Q: How does a small helical protein grip a site where greasy side chains sit among polar and charged ones, spread across both loops and helices? That is the problem posed by this target, a YceI family protein from Flavobacterium.

The target sequence: MKKLLLFPLLFLALQTVAQKKITTTNGSITFEASVPVFEEVKAINTAVTCTITLENSELICKANMRAFVFKKELMQDHFNRYYIESDRYPQAHFTGIIEKFDLKNVPETPTSYQIKGKLKIHGRTKNISIIAVLQKTKMGIVLDSQFDLNTDDYGIVIPNVIIAKISKTVATQLHFVLN

The starting minibinder, 63 residues long: PPETEAERVYRLNLEAQRLVARFEREGRSDRALRRAATRLVRRIMGPDAPEEDIRLFVEHLYV

The predicted pose of the binder on its target:
Amino acid sequence: MKKLLLFPLLFLALQTVAQKKITTTNGSITFEASVPVFEEVKAINTAVTCTITLENSELICKANMRAFVFKKELMQDHFNRYYIESDRYPQAHFTGIIEKFDLKNVPETPTSYQIKGKLKIHGRTKNISIIAVLQKTKMGIVLDSQFDLNTDDYGIVIPNVIIAKISKTVATQLHFVLN
Amino acid sequence: PPETEAERVYRLNLEAQRLVARFEREGRSDRALRRAATRLVRRIMGPDAPEEDIRLFVEHLYV
Repeated sequence: MKKLLLFPLLFLALQTVAQKKITTTNGSITFEASVPVFEEVKAINTAVTCTITLENSELICKANMRAFVFKKELMQDHFNRYYIESDRYPQAHFTGIIEKFDLKNVPETPTSYQIKGKLKIHGRTKNISIIAVLQKTKMGIVLDSQFDLNTDDYGIVIPNVIIAKISKTVATQLHFVLN
Repeated sequence: PPETEAERVYRLNLEAQRLVARFEREGRSDRALRRAATRLVRRIMGPDAPEEDIRLFVEHLYV
């Protein structure tokens, strides 16, 4: 009798120490490296995984580079083969902290937060700081952000003979709905 | 004063865009386009342009 009661209590106690998280597996990243006059260089990834942890406001995001879709298949092949080298570096990874954020008290109005962390792309890790707008909605916590990345920071080489048609400054846009 | 390298690379890529459009209109072969692009990069970047640069340029004509 007492042993049977102890197993349910132990199982319940293990559940209470588990970290509370909100997550998505269909987050969206759009990037653009277009130069006016030349062909659009733009891709979207809608399979981004992101998690925000209650206890420490930690944000972890992972993006498979092969999930970025370009309008032209040849441009997508070049992205994976020549620039990001996705066979060798298959995933971009971010780990950071949403500053002054309380997952239990997310406003229903759009509210700006600073997010600081480490972004790894193409085998290089850089400290970054971005501004994100978070909002509690019926669909979950919405996170939106726009920021620039530079290809030189991540050792991504654009050949000189084509440099004029691909921007080193990459406009990046995030849209996540976590629940 | 002479064209800067950045201006030369810009002009190269504009001329390549026009070359591709012309060959498509004329129904010219891919082989003919690649030879014309090779001549274009050598004309604009110089006769001693690295062979790897030429290959990368020709590979990226449709980008």

A: The structures and outcomes here all come from a prediction model rather than from measurement, and real binding may differ. At the start, the binder's first helix lies against target Phe38 and the stretch from Asn160 to Lys165. Its third helix meets target Pro159, Val161 and Ile162, along with a target helix bearing His78, Arg81, Tyr82 and Tyr83. Each variant is built on the best design so far, the incumbent, and compared with it.

Q: What does methionine in place of the binder's Leu14 do?

A: It is predicted to leave binding about the same, so leucine stays. Either side chain rests against target Phe38 from the first helix. Methionine is more flexible but similarly hydrophobic, which probably lets it serve the same purpose beside the ring.

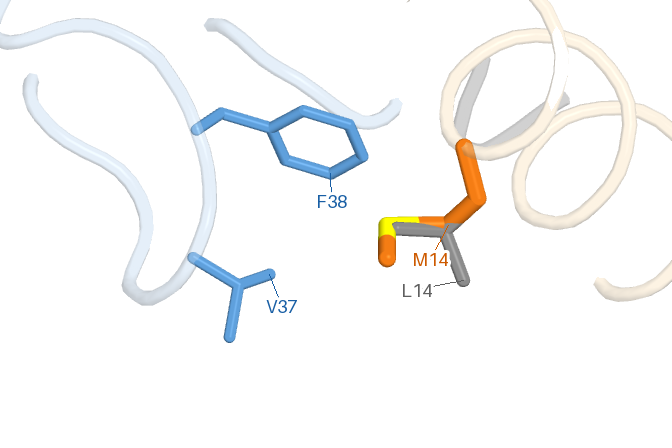
Methionine in place of binder Leu14 near target Val37 and Phe38, with the old side chain gray, the new one orange and target residues blue. The close-ups each come from a single predicted structure, whose polar contacts are dashed; the discussion ignores those that don't recur across predictions.

Q: And isoleucine in place of Leu56, in the binder's third helix?

A: This variant is predicted to bind more tightly and becomes the incumbent. Leucine touches target Tyr82 and Pro159, whereas isoleucine keeps Pro159 and trades Tyr82 for Val161. The two are the same size, but isoleucine branches closer to the backbone, a shape that may fit this hydrophobic loop better.

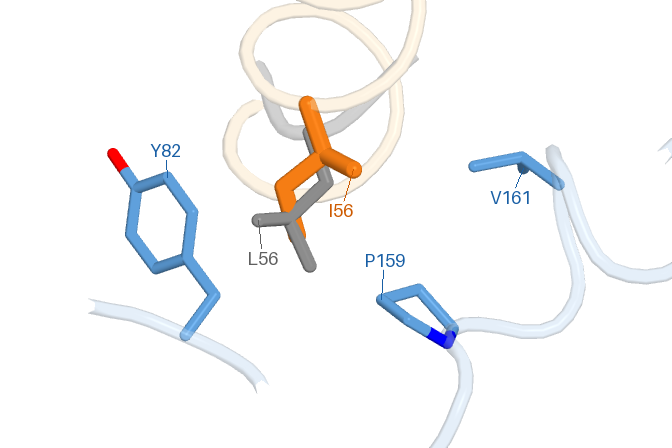
Isoleucine in place of binder Leu56, with target Tyr82, Pro159 and Val161.

Q: What about alanine in place of the binder's Arg18?

A: Predicted binding is essentially unchanged, and arginine is retained. Neither residue makes lasting contact with the target from this first-helix position. Elsewhere, binder Ile56 loses touch with target Val161, and binder Glu59 comes near the like charge of target Asp77, without evident cost.

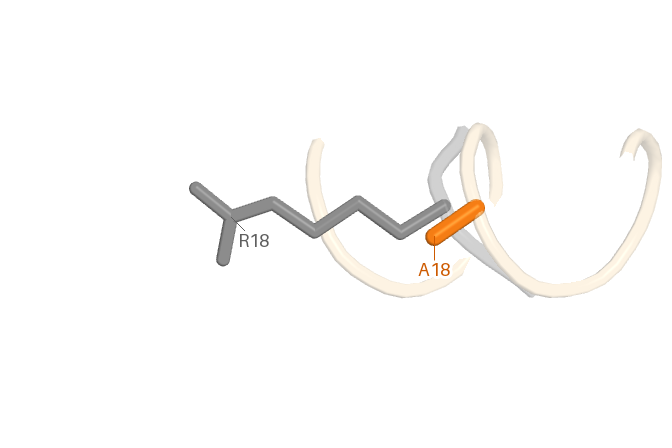
Alanine in place of binder Arg18, with no target residue close enough to be drawn.

Q: How does arginine fare in place of Val9, in the binder's first helix?

A: It is predicted to weaken binding, so valine stays. Valine sits against target Asn160 and Val161. Arginine still touches Asn160 and hydrogen-bonds to its backbone, but the Val161 contact goes, as does the hydrogen bond from binder Glu5 to Asn160. The new bond apparently does not make up for replacing a compact hydrophobic group with a long, charged one.

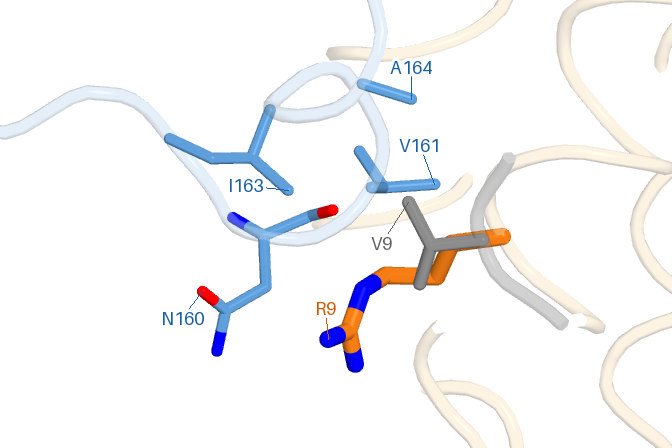
Arginine in place of binder Val9, with target Asn160, Val161, Ile163 and Ala164.

Q: Suppose the binder takes tyrosine in place of Val9 together with aspartate in place of Ile56?

A: The pair is predicted to weaken binding and is dropped. Tyrosine keeps valine's contacts with target Asn160 and Val161, while aspartate holds Pro159 but loses Val161. Binder Glu5 loses its bond to Asn160, and binder Val63 gains contact with target Glu39. A charge beside a hydrophobic loop may be costly, but this variant cannot separate the two substitutions.

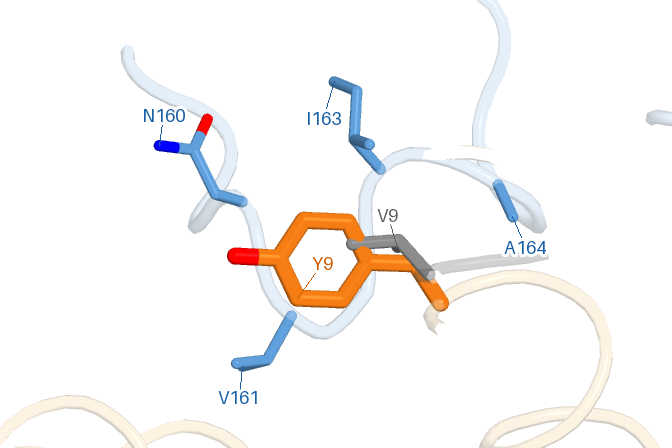
Tyrosine in place of binder Val9, with target Asn160, Val161, Ile163 and Ala164.

Q: What happens with phenylalanine in place of the binder's Tyr10?

A: Binding is predicted to stay much as it is, and tyrosine remains. From the first helix, both rings lie against target Phe38 and Ala164, and phenylalanine also reaches Val37. This suggests that the ring does the work and the hydroxyl adds little.

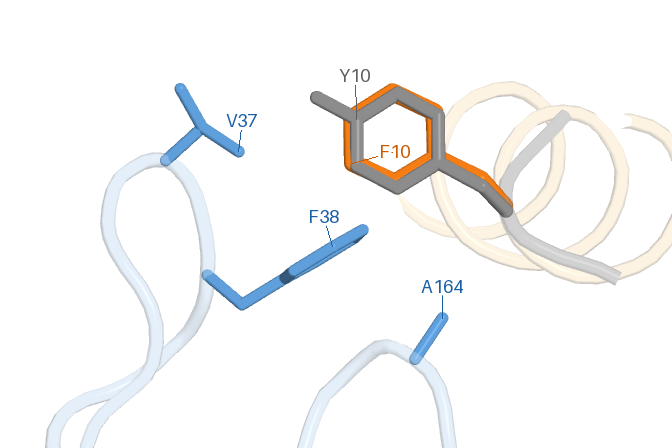
Phenylalanine in place of binder Tyr10, with target Val37, Phe38 and Ala164.

Q: And leucine in place of Glu59, in the binder's third helix?

A: That substitution is predicted to strengthen binding, and it joins Ile56 in the incumbent. Glutamate forms a hydrogen bond with target His78 and a salt bridge with Arg81, and leans on Tyr82. Leucine keeps only the Tyr82 contact, which binder His60 now loses. Exposed polar pairs often gain little because water competes for them, so a hydrophobic side chain against the ring may be worth more.

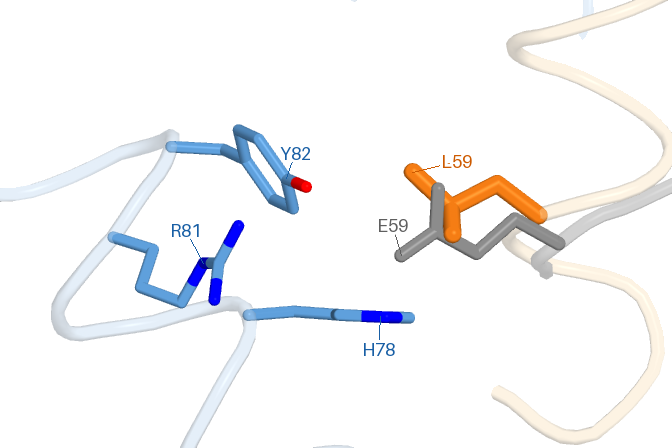
Leucine in place of binder Glu59, with target His78, Arg81 and Tyr82.

Q: What does arginine do in place of Phe57, in the same binder helix?

A: The variant is predicted to bind far more weakly, and phenylalanine stays. The ring lies against target Val161, while with arginine the binder has no reliable placement, so there are no new contacts to interpret. Plausibly, a charge here disrupts hydrophobic packing at the interface or within the binder.

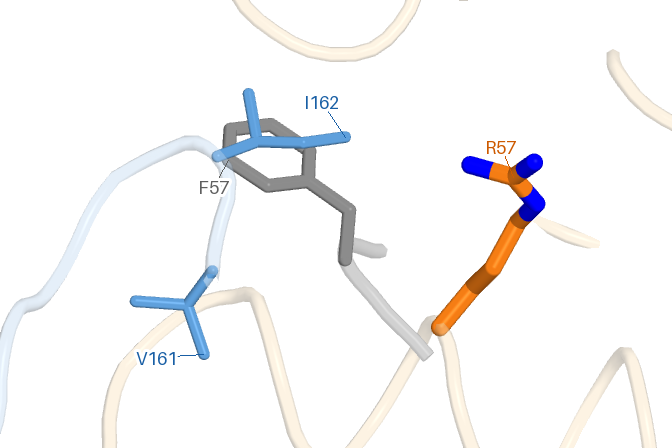
Arginine in place of binder Phe57, with target Val161 and Ile162.

Q: What about tyrosine in place of both Glu5 and Ile56 in the binder?

A: Together they are predicted to weaken binding greatly, and neither is kept. In the first helix, Tyr5 touches target Asn160 without glutamate's hydrogen bond. Tyr56 keeps target Pro159 but loses Val161, and binder His60 regains target Tyr82. The missing bond or an oversized ring at position 56 could be responsible, or both.

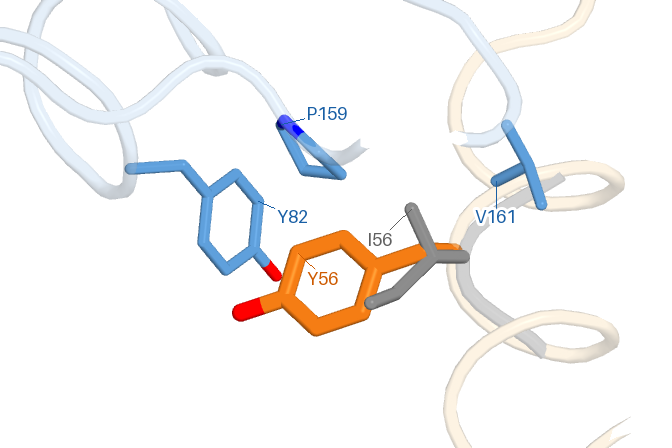
Tyrosine in place of binder Ile56, with target Tyr82, Pro159 and Val161.

Q: And tyrosine in place of the binder's Val9 on its own?

A: This variant is predicted to bind more weakly, leaving the incumbent as it is. Tyrosine touches target Asn160 and Val161 just as valine does, so the contacts do not explain the loss. Taken with the arginine result, it suggests that the position suits a small side chain.

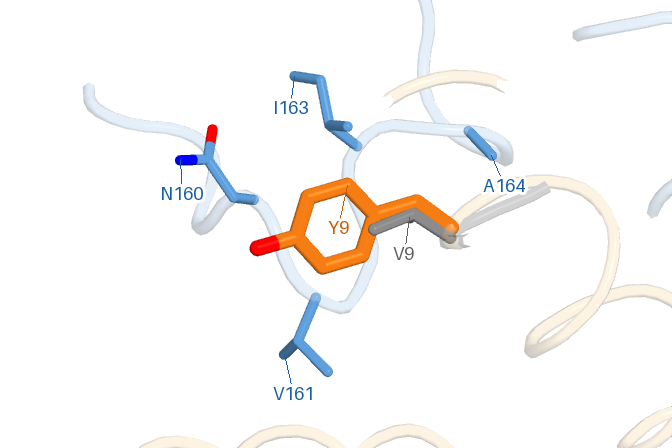
Tyrosine in place of binder Val9, beside target Asn160, Val161, Ile163 and Ala164.

Q: How does the binder fare with methionine in place of Leu59 and tyrosine in place of Leu61?

A: It is predicted to bind much more weakly, so both leucines stay. Methionine still meets target Tyr82, and position 61, in the binder's closing loop, only grazes target Lys165 with either side chain. Binder Asn13 and Gln17 even gain contacts with target Lys165 and Phe38, respectively. None of this accounts for the drop, and neither substitution can be singled out.

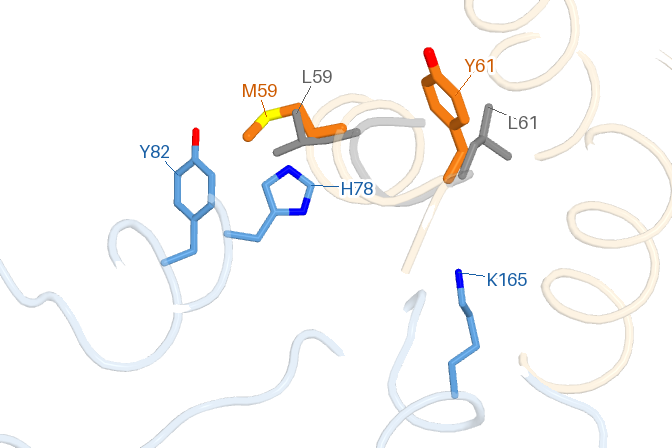
Methionine in place of binder Leu59 and tyrosine in place of binder Leu61, with target His78, Tyr82 and Lys165.

Q: What about asparagine in place of the binder's Leu14?

A: It is predicted to weaken binding sharply and is discarded. Leucine lies against target Phe38 in the starting design, but asparagine yields no trustworthy model of the complex. Since methionine is tolerated, the position probably needs a hydrophobic residue. Asparagine is also a poor helix former, which may contribute.

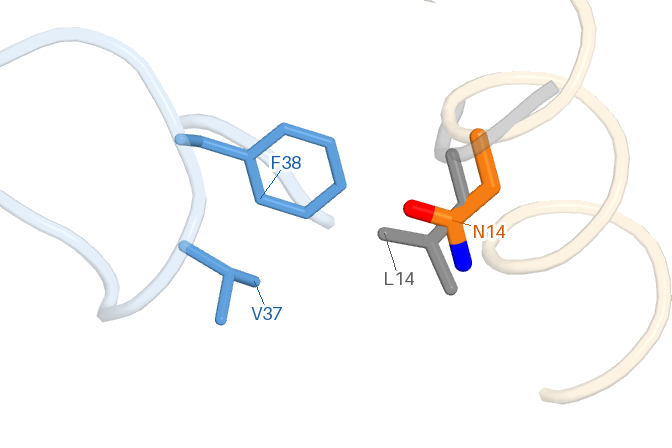
Asparagine in place of binder Leu14, with target Val37 and Phe38.

Q: And valine in place of the binder's Gln17, with leucine in place of its Val41?

A: This variant is predicted to bind more tightly, and both substitutions enter the incumbent. In the first helix, glutamine's hydrogen bond to the backbone of target Val37 gives way to valine resting on Phe38. In the second helix, Val41 has no lasting target contact, and leucine only brushes target Val161.

Elsewhere, binder Ile56 reaches target Ile162, and binder His60 leaves target His78. Target Lys165 gains a contact with binder Asn13 and a backbone hydrogen bond with binder Val63. Better hydrophobic cover for Phe38 may help, as may a shift in the binder's own packing, but the credit belongs to the pair.

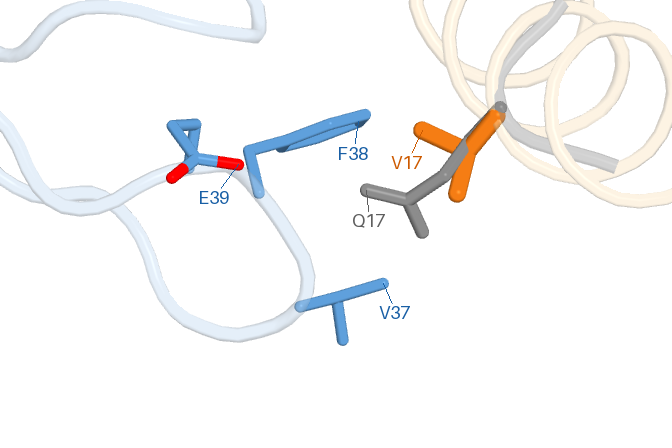
Valine in place of binder Gln17, with target Val37, Phe38 and Glu39.

Q: What does leucine in place of the binder's Ile56 do in this setting?

A: Restoring the original residue is predicted to weaken binding, so isoleucine stays. Isoleucine now touches target Pro159, Val161 and Ile162, while leucine reaches only Pro159. Binder Val63 also loses its backbone bond to target Lys165 and picks up target Glu39. Isoleucine's advantage in two different backgrounds supports the idea that shape matters here.

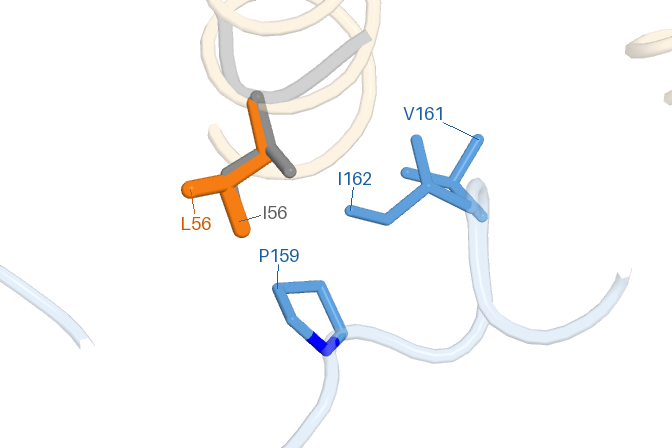
Leucine in place of binder Ile56, with target Pro159, Val161 and Ile162.

Q: Suppose the binder has alanine in place of Val17 and glutamine in place of His60?

A: The combination is predicted to weaken binding greatly and is not kept. Alanine still touches target Phe38. Glutamine, in the third helix, preserves histidine's hydrogen bond to target Tyr83, its contact with Ile162 and its backbone bond to Lys165, and adds His78.

The losses lie elsewhere: binder Ile56 parts from target Ile162, and binder Val63 from target Leu74 and Met75. Binder Asn13 gains target Ala164, and new backbone bonds link binder Leu61 to target Lys165 and binder Val63 to target Glu39. The lost hydrophobic contacts may outweigh these gains, though either substitution could be the cause.

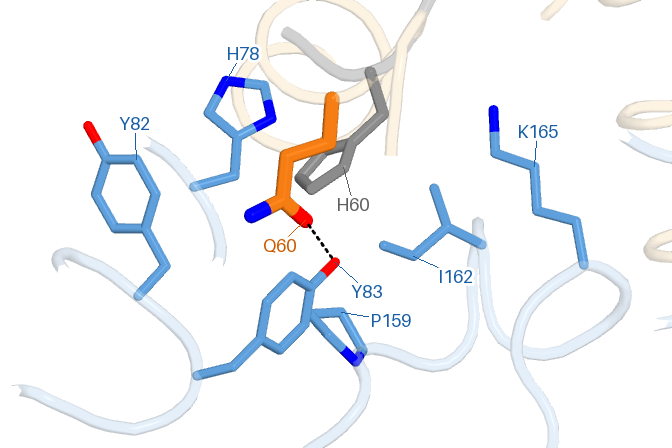
Glutamine in place of binder His60, with target His78, Tyr82, Tyr83, Pro159, Ile162 and Lys165.

Q: And glutamine in place of the binder's Glu5?

A: Predicted binding holds roughly steady, and glutamate remains. Its hydrogen bond to target Asn160 is reduced to a glancing contact with glutamine, which suggests that the bond contributes little. Its loss is therefore unlikely to explain the earlier setbacks by itself.

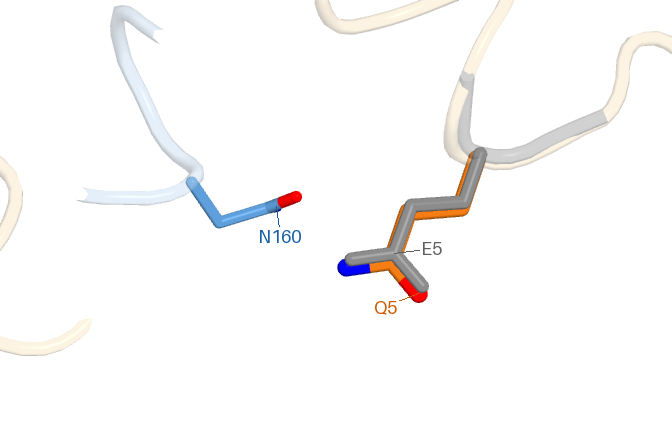
Glutamine in place of binder Glu5, with target Asn160.

Q: Which design comes out best overall?

A: The one with valine in place of Gln17, leucine in place of Val41, isoleucine in place of Leu56 and leucine in place of Glu59. It is predicted to bind far more tightly than the start, and its interface is modelled with confidence.

Its sequence: PPETEAERVYRLNLEAVRLVARFEREGRSDRALRRAATRLLRRIMGPDAPEEDIRIFVLHLYV

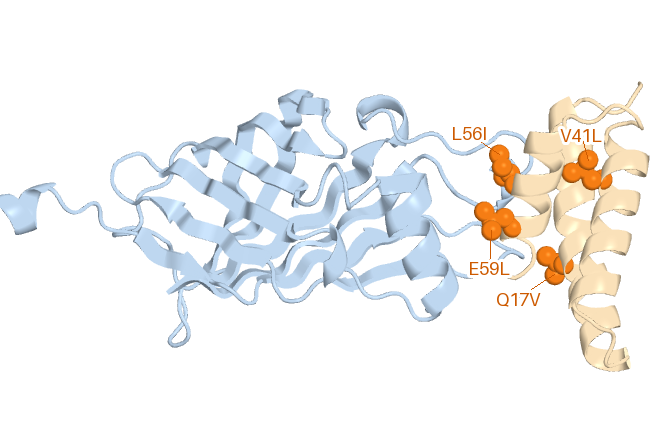
The whole final complex, with the target pale blue, the binder pale orange and the side chains that differ from the start as orange spheres.

Q: So what does this target want from a binder?

A: The predictions favor well-fitted hydrophobic side chains on three patches. Around target Phe38, they favor an aromatic ring at binder position 10, leucine or methionine at 14, and valine at 17, a choice supported only together with leucine at 41. On the target loop from Pro159 to Ile162, they favor isoleucine at binder position 56 and phenylalanine at 57, with a compact valine at 9. Against target His78 and Tyr82, they favor leucine at binder position 59 over a salt-bridging glutamate.

Binder Asn13 and His60 supply hydrogen bonds to the backbone of target Val161 and to target Tyr83, respectively, while binder Asp53 touches Val161 and binder Val63 covers target Leu74, Met75 and His78. None of these binder positions is varied alone, so their individual worth is uncertain. Binder positions 5 and 18 tolerate glutamine and alanine, respectively.

The predictions argue against giving the binder a large side chain at 9, asparagine at 14, leucine at 56 or arginine at 57. Aspartate or tyrosine at 56, methionine at 59 with tyrosine at 61, and alanine at 17 with glutamine at 60 also look unfavorable, though that evidence comes only from paired substitutions.